Client: The target is a DUF4412 domain-containing protein from Bacteroidota: MKKYFFLFALALPLSLWAQYLLPNEEIIYSFETKAGKKMTLVKDKQDEYIQYRFGSKNHVDMEFPAERTKDSWKKFKYKSYMRGGGKQNAAMELNYLTFTNKGYQYQLYKTYYAEDGSYNTGITVTDSKGKETEIPGIYKTIKGCICNLEESALIEKEDTGL

The starting nanobody is: QLQLVESGGGLVQAGGSLRLSCTASGFNLILGWFRQGPGKEREFVASIDIFRDKTYYADSVKGRFTISRDNAKNTLYLQMNSLKSEDTAVYYCAASLRVVGSAPTKESDFAYWGKGTRVTVSS

Backbone model:
């Protein structure tokens, strides 16, 4: 008499948020939005792909790019600037990750301005007519850092001209 | 403190052109132009987000005015073409160190202001 017993060895927490972190993935950056959504930027632990995910607790509204291939890295542009404070200028740190999906530009940002002590994260979405809509994030929910992309050879870096 | 000094205002005939300049003493991420006509409230004209490399225009000037910047001179420009009598105003340079999230088109988006330069467009 053969009984299959796969009980599971499941030590999986089935719950919650896996909007999905696959076993081969690690989080580069994530946060919850003020409107109750979640942004998660992940990569394959061996850098075989990068993917942006946005959605609710139980449903992913968008994954970009859809393909989990090495070419996914070429879909993103990273831009950063950091300056320590001085006599006439306050310190700041600016980190942006940009991609275009179906004619919309998405700018994922993490910023700090010493001038007013503000820390910000979120997403700016720009339509084909140049209209910008902001999706503000809750800074205290951040995990990881976009800044980890600074050292990646796989992602295009944009020059700020600053 | 950050200082903004406008220049280039003057008298010009309708259909003519002027170029305004604004010299800033220090670093800025957002620079813009506002104007106040006789008996009117100050209104947005144009702005530039230097870090994101984006420009914004009021509908009333779109296609006629061009905002630009010369990094080497730390100078903001407003090229005004096809001027109309309705463009008569004091033009103010404005600046902010704050970026992000939305187009910088409101007075509250700007922390620093110049004293203005007058433009008069005669018929």
């Amino acid at each position: 008499m053969k009984k299959y017993f796969f009980l599971f060895a499941l030590a999986l927490p089935l719950s919650l948020w896996a909007q999905y972190l696959l076993p081969n993935e690690e989080i580069i950056y994530s946060f919850e939005t003020k409107a109750g959504k979640k942004m998660t930027l992940v990569k394959d632990k061996q850098d075989e792909y990068i993917q942006y995910r946005f959605g609710s607790k139980n449903h992913v509204d968008m994954e970009f790019p859809a393909e989990r291939t090495k070419d996914s890295w070429k879909k993103f542009k990273y831009k950063s600037y950091m300056r320590g404070g001085g006599k006439q200028n306050a310190a700041m740190e600016l980190n942006y990750l940009t991609f275009t999906n179906k004619g919309y530009q998405y700018q994922l940002y993490k910023t700090y301005y010493a001038e007013d002590g503000s820390y910000n994260t979120g997403i700016t979405v720009t339509d084909s007519k140049g209209k910008e809509t902001e999706i503000p994030g809750i800074y205290k929910t951040i995990k990881g850092c976009i800044c980890n992309l600074e050292e990646s050879a796989l992602i295009e870096k944009e020059d700020t001209g600053l | 403190q950050l200082q903004l000094v406008e220049s280039g205002g003057g008298l010009v005939q309708a259909g003519g052109s002027l170029r305004l300049s604004c010299t800033a003493s220090g670093f800025n991420l957002i620079l813009g132009w506002f104007r106040q006509g006789p008996g009117k409230e100050r209104e947005f004209v144009a702005s530039i987000d230097i870090f994101r490399d984006k420009t914004y225009y009021a509908d009333s000037v779109k296609g006629r005015f061009t905002i630009s910047r010369d990094n080497a001179k730390n100078t903001l420009y407003l090229q005004m073409n096809s001027l109309k009598s309705e463009d008569t105003a004091v033009y103010y340079c404005a600046a902010s160190l704050r970026v992000v999230g939305s187009a910088p088109t409101k007075e509250s988006d700007f922390a620093y202001w110049g004293k203005g330069t007058r433009v008069t467009v005669s018929s």

How does it sit on the target?

Consultant: It lies across the target's strands and reaches adjoining loops. All structures and binding outcomes here are computed predictions, not measurements. Numbering runs sequentially along each chain, without an antibody scheme.

Binder F27, L29, I50 and F51 cover a largely hydrophobic target patch including Y81, M92, L94, Y96 and L162. Binder R52, K54, Y56 and the A103 backbone converge on target E132. In the CDR3 loop, R98 pairs with target D116, while V99 and V100 meet target Y113 and Y109, respectively.

Client: What does the binder replacement Y56P do?

Consultant: Predicted affinity is about the same, so the start remains the baseline, the best design so far. Tyrosine packs against target E132 and hydrogen-bonds to it, whereas proline makes no lasting contact. New hydrogen bonds elsewhere, to target R83 and G161, may compensate.

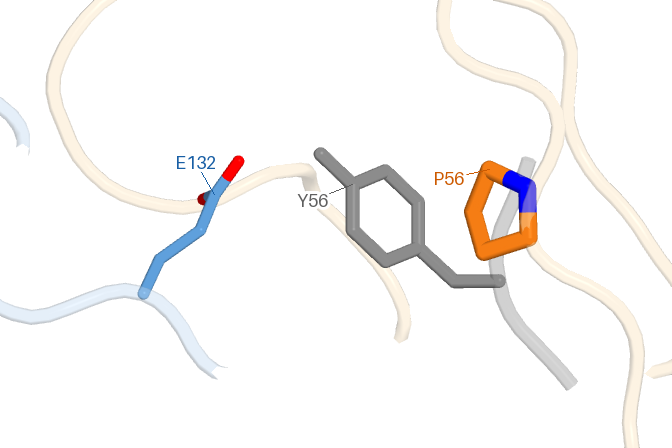
Y56P beside target E132, with the old side chain gray, the new one orange and target residues blue. In every panel, a dashed line is a polar contact in that particular model; the text follows the consensus of the predictions, so the two can differ.

Client: And F51D?

Consultant: This variant ranks far worse. Phenylalanine nestles among target Y81, L94, Y96 and L162, and with aspartate the binder cannot be placed reliably. Burying a charge in that patch is probably costly.

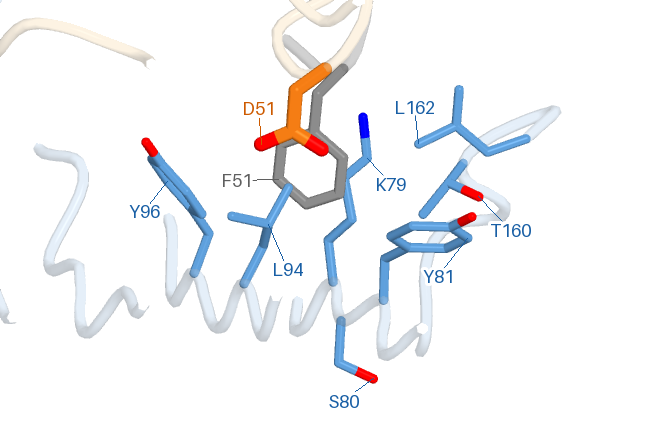
F51D overlaid on the earlier pose, with target Y81, L94, Y96 and L162.

Client: How does K54N fare?

Consultant: It underperforms in silico. Lysine forms a salt bridge with target E132 and hydrogen bonds with Q105 and T126. The variant's placement is uncertain, but short, neutral asparagine presumably cannot sustain that network.

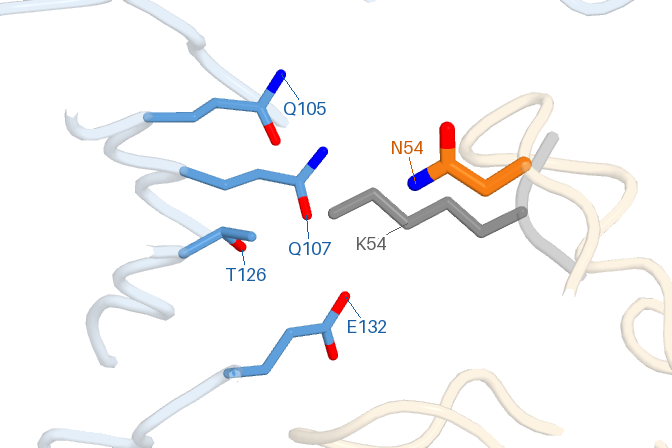
K54N with target Q105, Q107, T126 and E132.

Client: What about S102V?

Consultant: The modelled interaction gets far stronger, and this becomes the baseline. Serine only grazes target E132, and valine only grazes E132 and E134, so contacts do not explain the gain. Branched valine may steady the shape of CDR3.

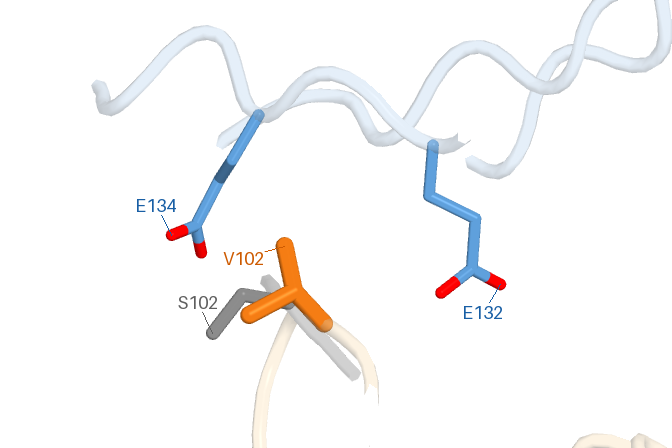
S102V beside target E132 and E134.

Client: What happens with F51M?

Consultant: Predicted affinity is lower, so this baseline keeps phenylalanine. Methionine preserves the backbone hydrogen bond to target K79 and the packing around Y81, L94 and Y96, and adds L162. Elsewhere, binder R98 and G101 lose hydrogen bonds to target S118 and T124, which may matter more than the local fit.

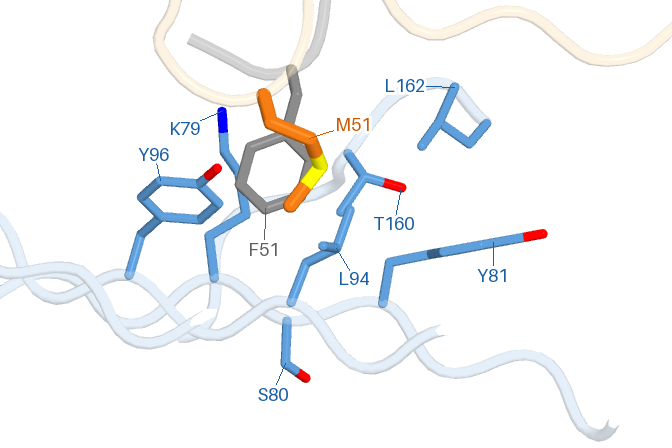
F51M among target K79, Y81, L94, Y96 and L162.

Client: How about I50Q?

Consultant: It is expected to hurt. In this baseline, isoleucine merely brushes target T160, G161 and L162, while glutamine packs against L162. Added contact does not explain a loss, though a polar amide may suit this spot poorly.

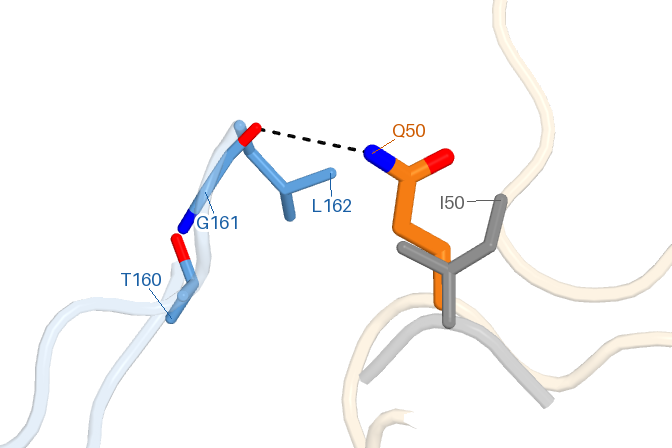
I50Q near target T160, G161 and L162.

Client: Where does Y56M rank?

Consultant: Worse than the baseline. Methionine gives up tyrosine's hydrogen bond and packing with target E132 and finds no stable partner. Binder F27 also loses its packing against target Y81 and M92, which may contribute.

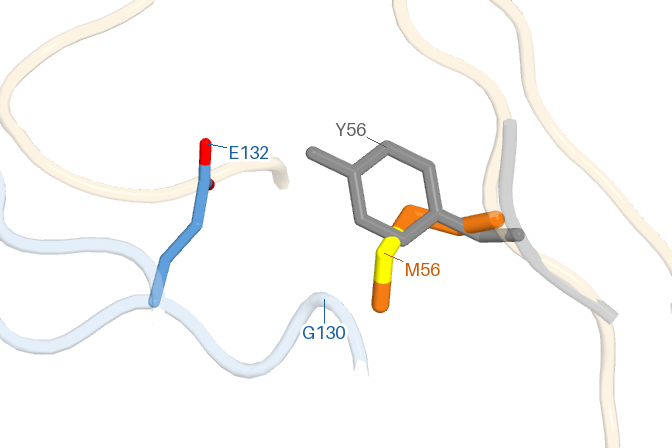
Y56M with target G130 and E132.

Client: And Y56K?

Consultant: The modelled interaction gets weaker. Despite its positive charge, lysine does not take over tyrosine's hold on target E132, and binder K54 loses its salt bridge there. Binder F27 again slips off target Y81 and M92, so the cost may lie beyond position 56.

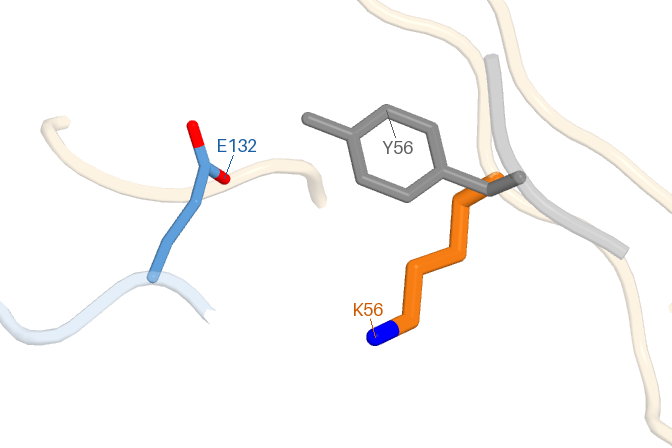
Y56K beside target E132.

Client: What does R52L do?

Consultant: It lowers predicted affinity. Leucine retains arginine's packing against target Y96 but cannot make its hydrogen bond to Q107 or salt bridge with E132. Hydrophobic contact alone seems insufficient here.

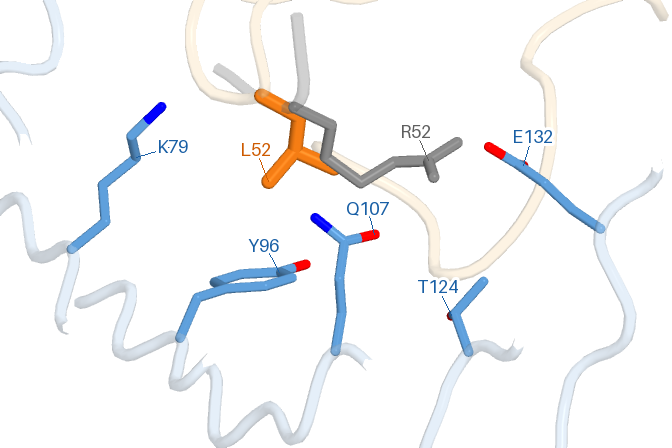
R52L with target Y96, Q107 and E132.

Client: And R52T at the same position?

Consultant: It underperforms by a wide margin in silico, with no dependable binding arrangement. Threonine lacks the charge for target E132 and may also be too short for the Y96 packing that leucine preserves.

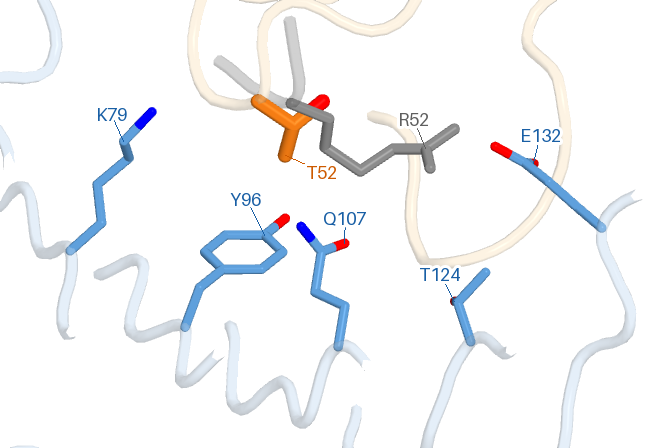
R52T near target Y96, Q107 and E132.

Client: How does R98W compare?

Consultant: It ranks far worse. Arginine lies against target Y113, forms a salt bridge with D116 and hydrogen-bonds to S118. No trustworthy pose emerges with tryptophan, whose bulky, neutral ring is probably a poor match for this acidic loop.

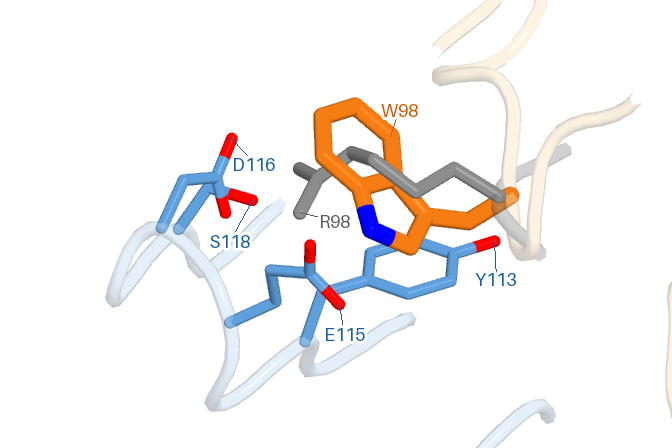
R98W with target Y113, E115, D116 and S118.

Client: What comes of G101P?

Consultant: It outperforms the baseline in silico and is carried forward alongside S102V. Proline keeps glycine's backbone hydrogen bond to target T124 and adds packing against Y109 and E134. Its ring plausibly fills spare room while restricting the loop's motion.

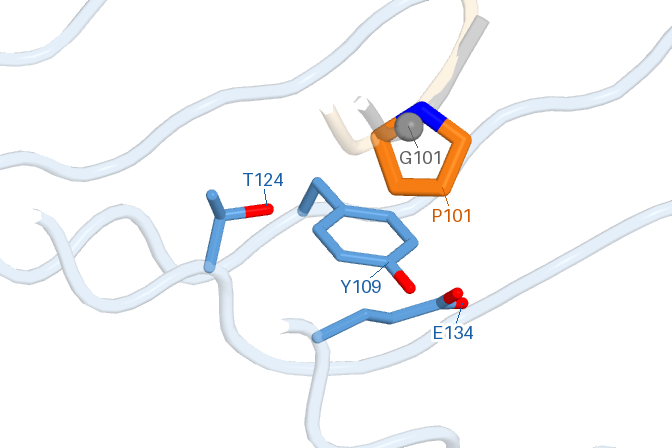
G101P with target Y109, T124 and E134.

Client: What about V99Y?

Consultant: This replacement is expected to hurt. Valine packs against target L94 and makes a backbone hydrogen bond to Y113. Tyrosine trades both for packing against target Y109 and Y113, while binder F27 loses packing with target Y81, R83 and M92. The larger ring may shift how the binder sits.

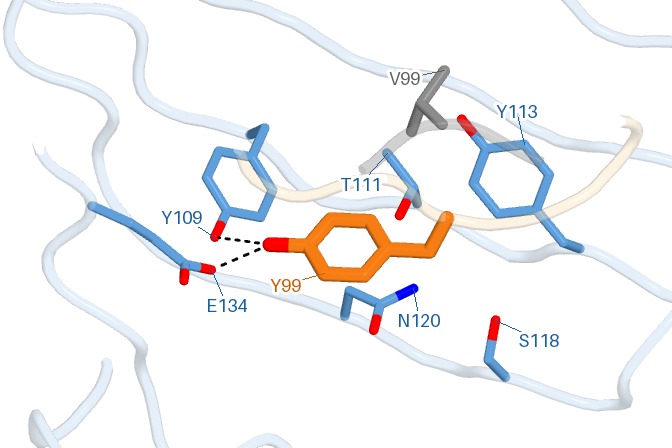
V99Y, with the old binder overlaid on the new pose, near target Y109, T111 and Y113.

Client: And L97V?

Consultant: The ranking is essentially unchanged, so leucine stays. Either side chain only skims target M92 and Y113, which suggests that shortening it gives up little.

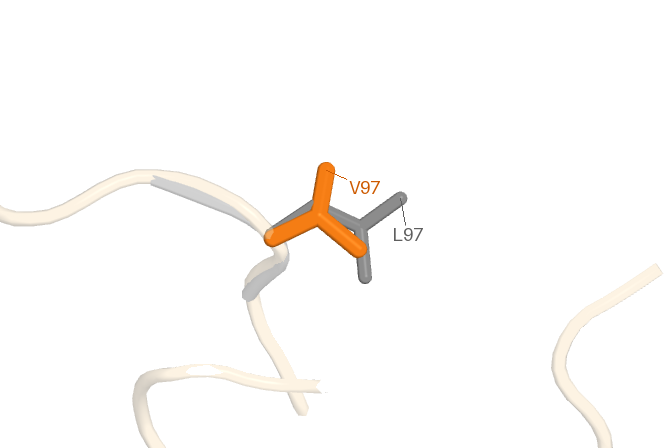
L97V, with no target residue near enough to draw.

Client: How does Y56N fare?

Consultant: It ranks about level, and the baseline keeps tyrosine. Asparagine loses the contacts with target E132, while binder D53 gains a salt bridge with target K79 but also approaches the like-charged E158. As with proline, tyrosine's contacts appear dispensable when others compensate.

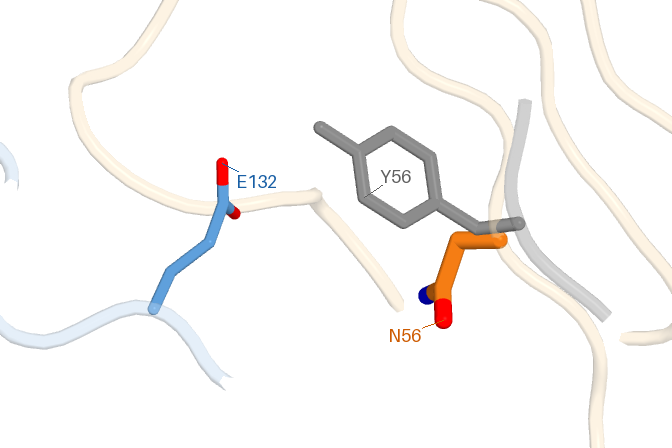
Y56N beside target E132.

Client: What does F51M do on the present baseline?

Consultant: Predicted affinity is higher, and this variant becomes the baseline. Methionine keeps the backbone hydrogen bond to target K79 and most of phenylalanine's packing, dropping S80 and adding L162. Binder I50 also gains packing against that leucine.

The same replacement ranks worse without G101P. This time the hydrogen bonds to target S118 and T124 survive, so a stiffer CDR3 may let the binder accommodate methionine.

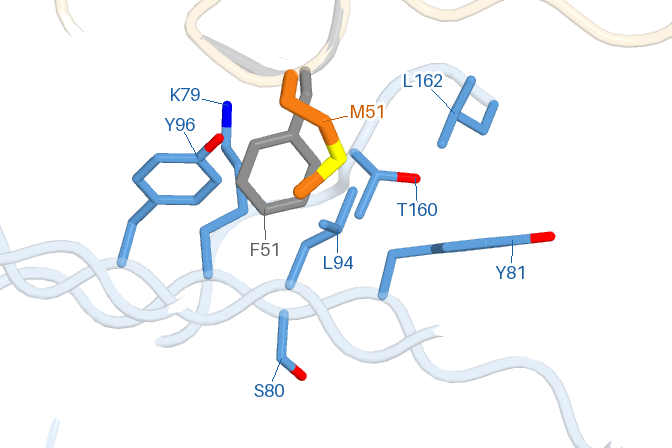
F51M amid target K79, S80, Y81, L94, Y96 and L162.

Client: What happens with F27L?

Consultant: The modelled interaction is about as strong, and phenylalanine stays. Leucine holds on to target Y81 but loses M92 and L162. New contacts from binder L97 to target M92 and Y113 may offset that.

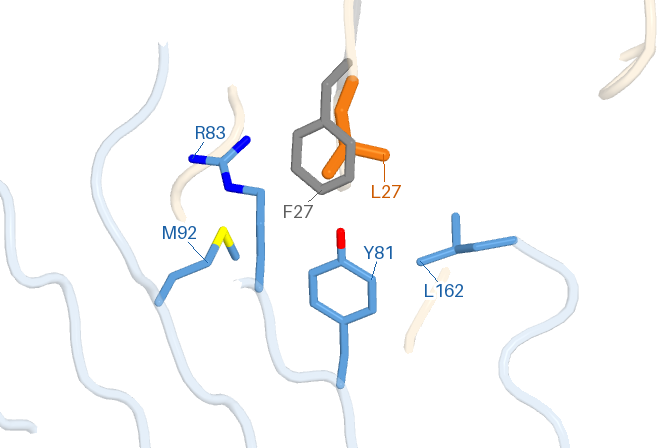
F27L with target Y81, R83, M92 and L162.

Client: And V102I?

Consultant: Predicted affinity hardly moves, so valine is retained. In this baseline it packs against target E132 and E134, and isoleucine does likewise, apparently gaining nothing from its extra carbon.

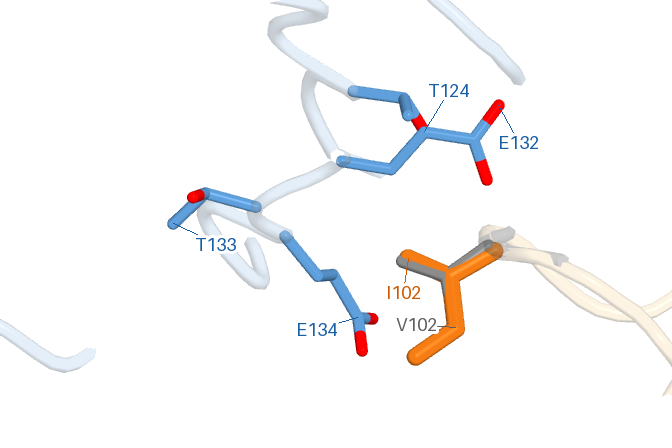
V102I near target T124, E132, T133 and E134.

Client: Which design ranks best overall?

Consultant: The one carrying S102V, G101P and F51M, which ranks far better than the start and has a confidently predicted interface: QLQLVESGGGLVQAGGSLRLSCTASGFNLILGWFRQGPGKEREFVASIDIMRDKTYYADSVKGRFTISRDNAKNTLYLQMNSLKSEDTAVYYCAASLRVVPVAPTKESDFAYWGKGTRVTVSS

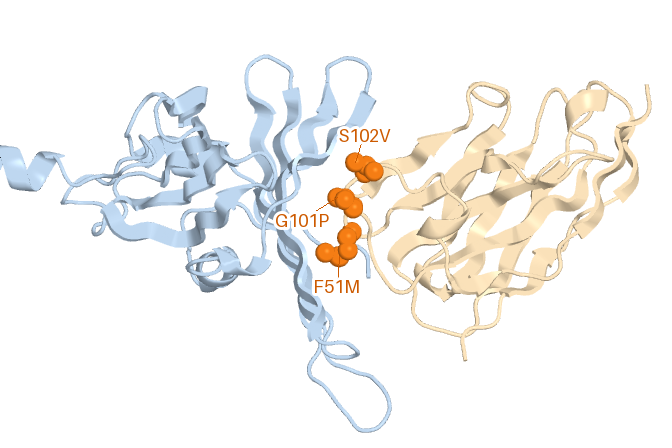
The whole complex, with the target pale blue, the binder pale orange and the side chains from F51M, G101P and S102V as orange spheres.

Client: So what does this target want from a binder?

Consultant: The predictions favor long, positively charged side chains at binder positions 52 and 54, facing target E132, and at 98, facing target E115 and D116. They favor a hydrophobic residue at binder 51 for the target patch around Y81, L94 and Y96, supported by binder F27, L29 and I50. Methionine leads phenylalanine there only with binder P101 present. In CDR3, they prefer compact nonpolar residues: valine at 99, proline at 101, and valine or isoleucine at 102.

Binder positions 27 and 97 tolerate the smaller hydrophobic residues tried, and 56 accepts proline or asparagine but ranks worse with methionine or lysine. The predictions argue against removing those key positive charges, or placing aspartate at 51, glutamine at 50 or bulky tyrosine at 99.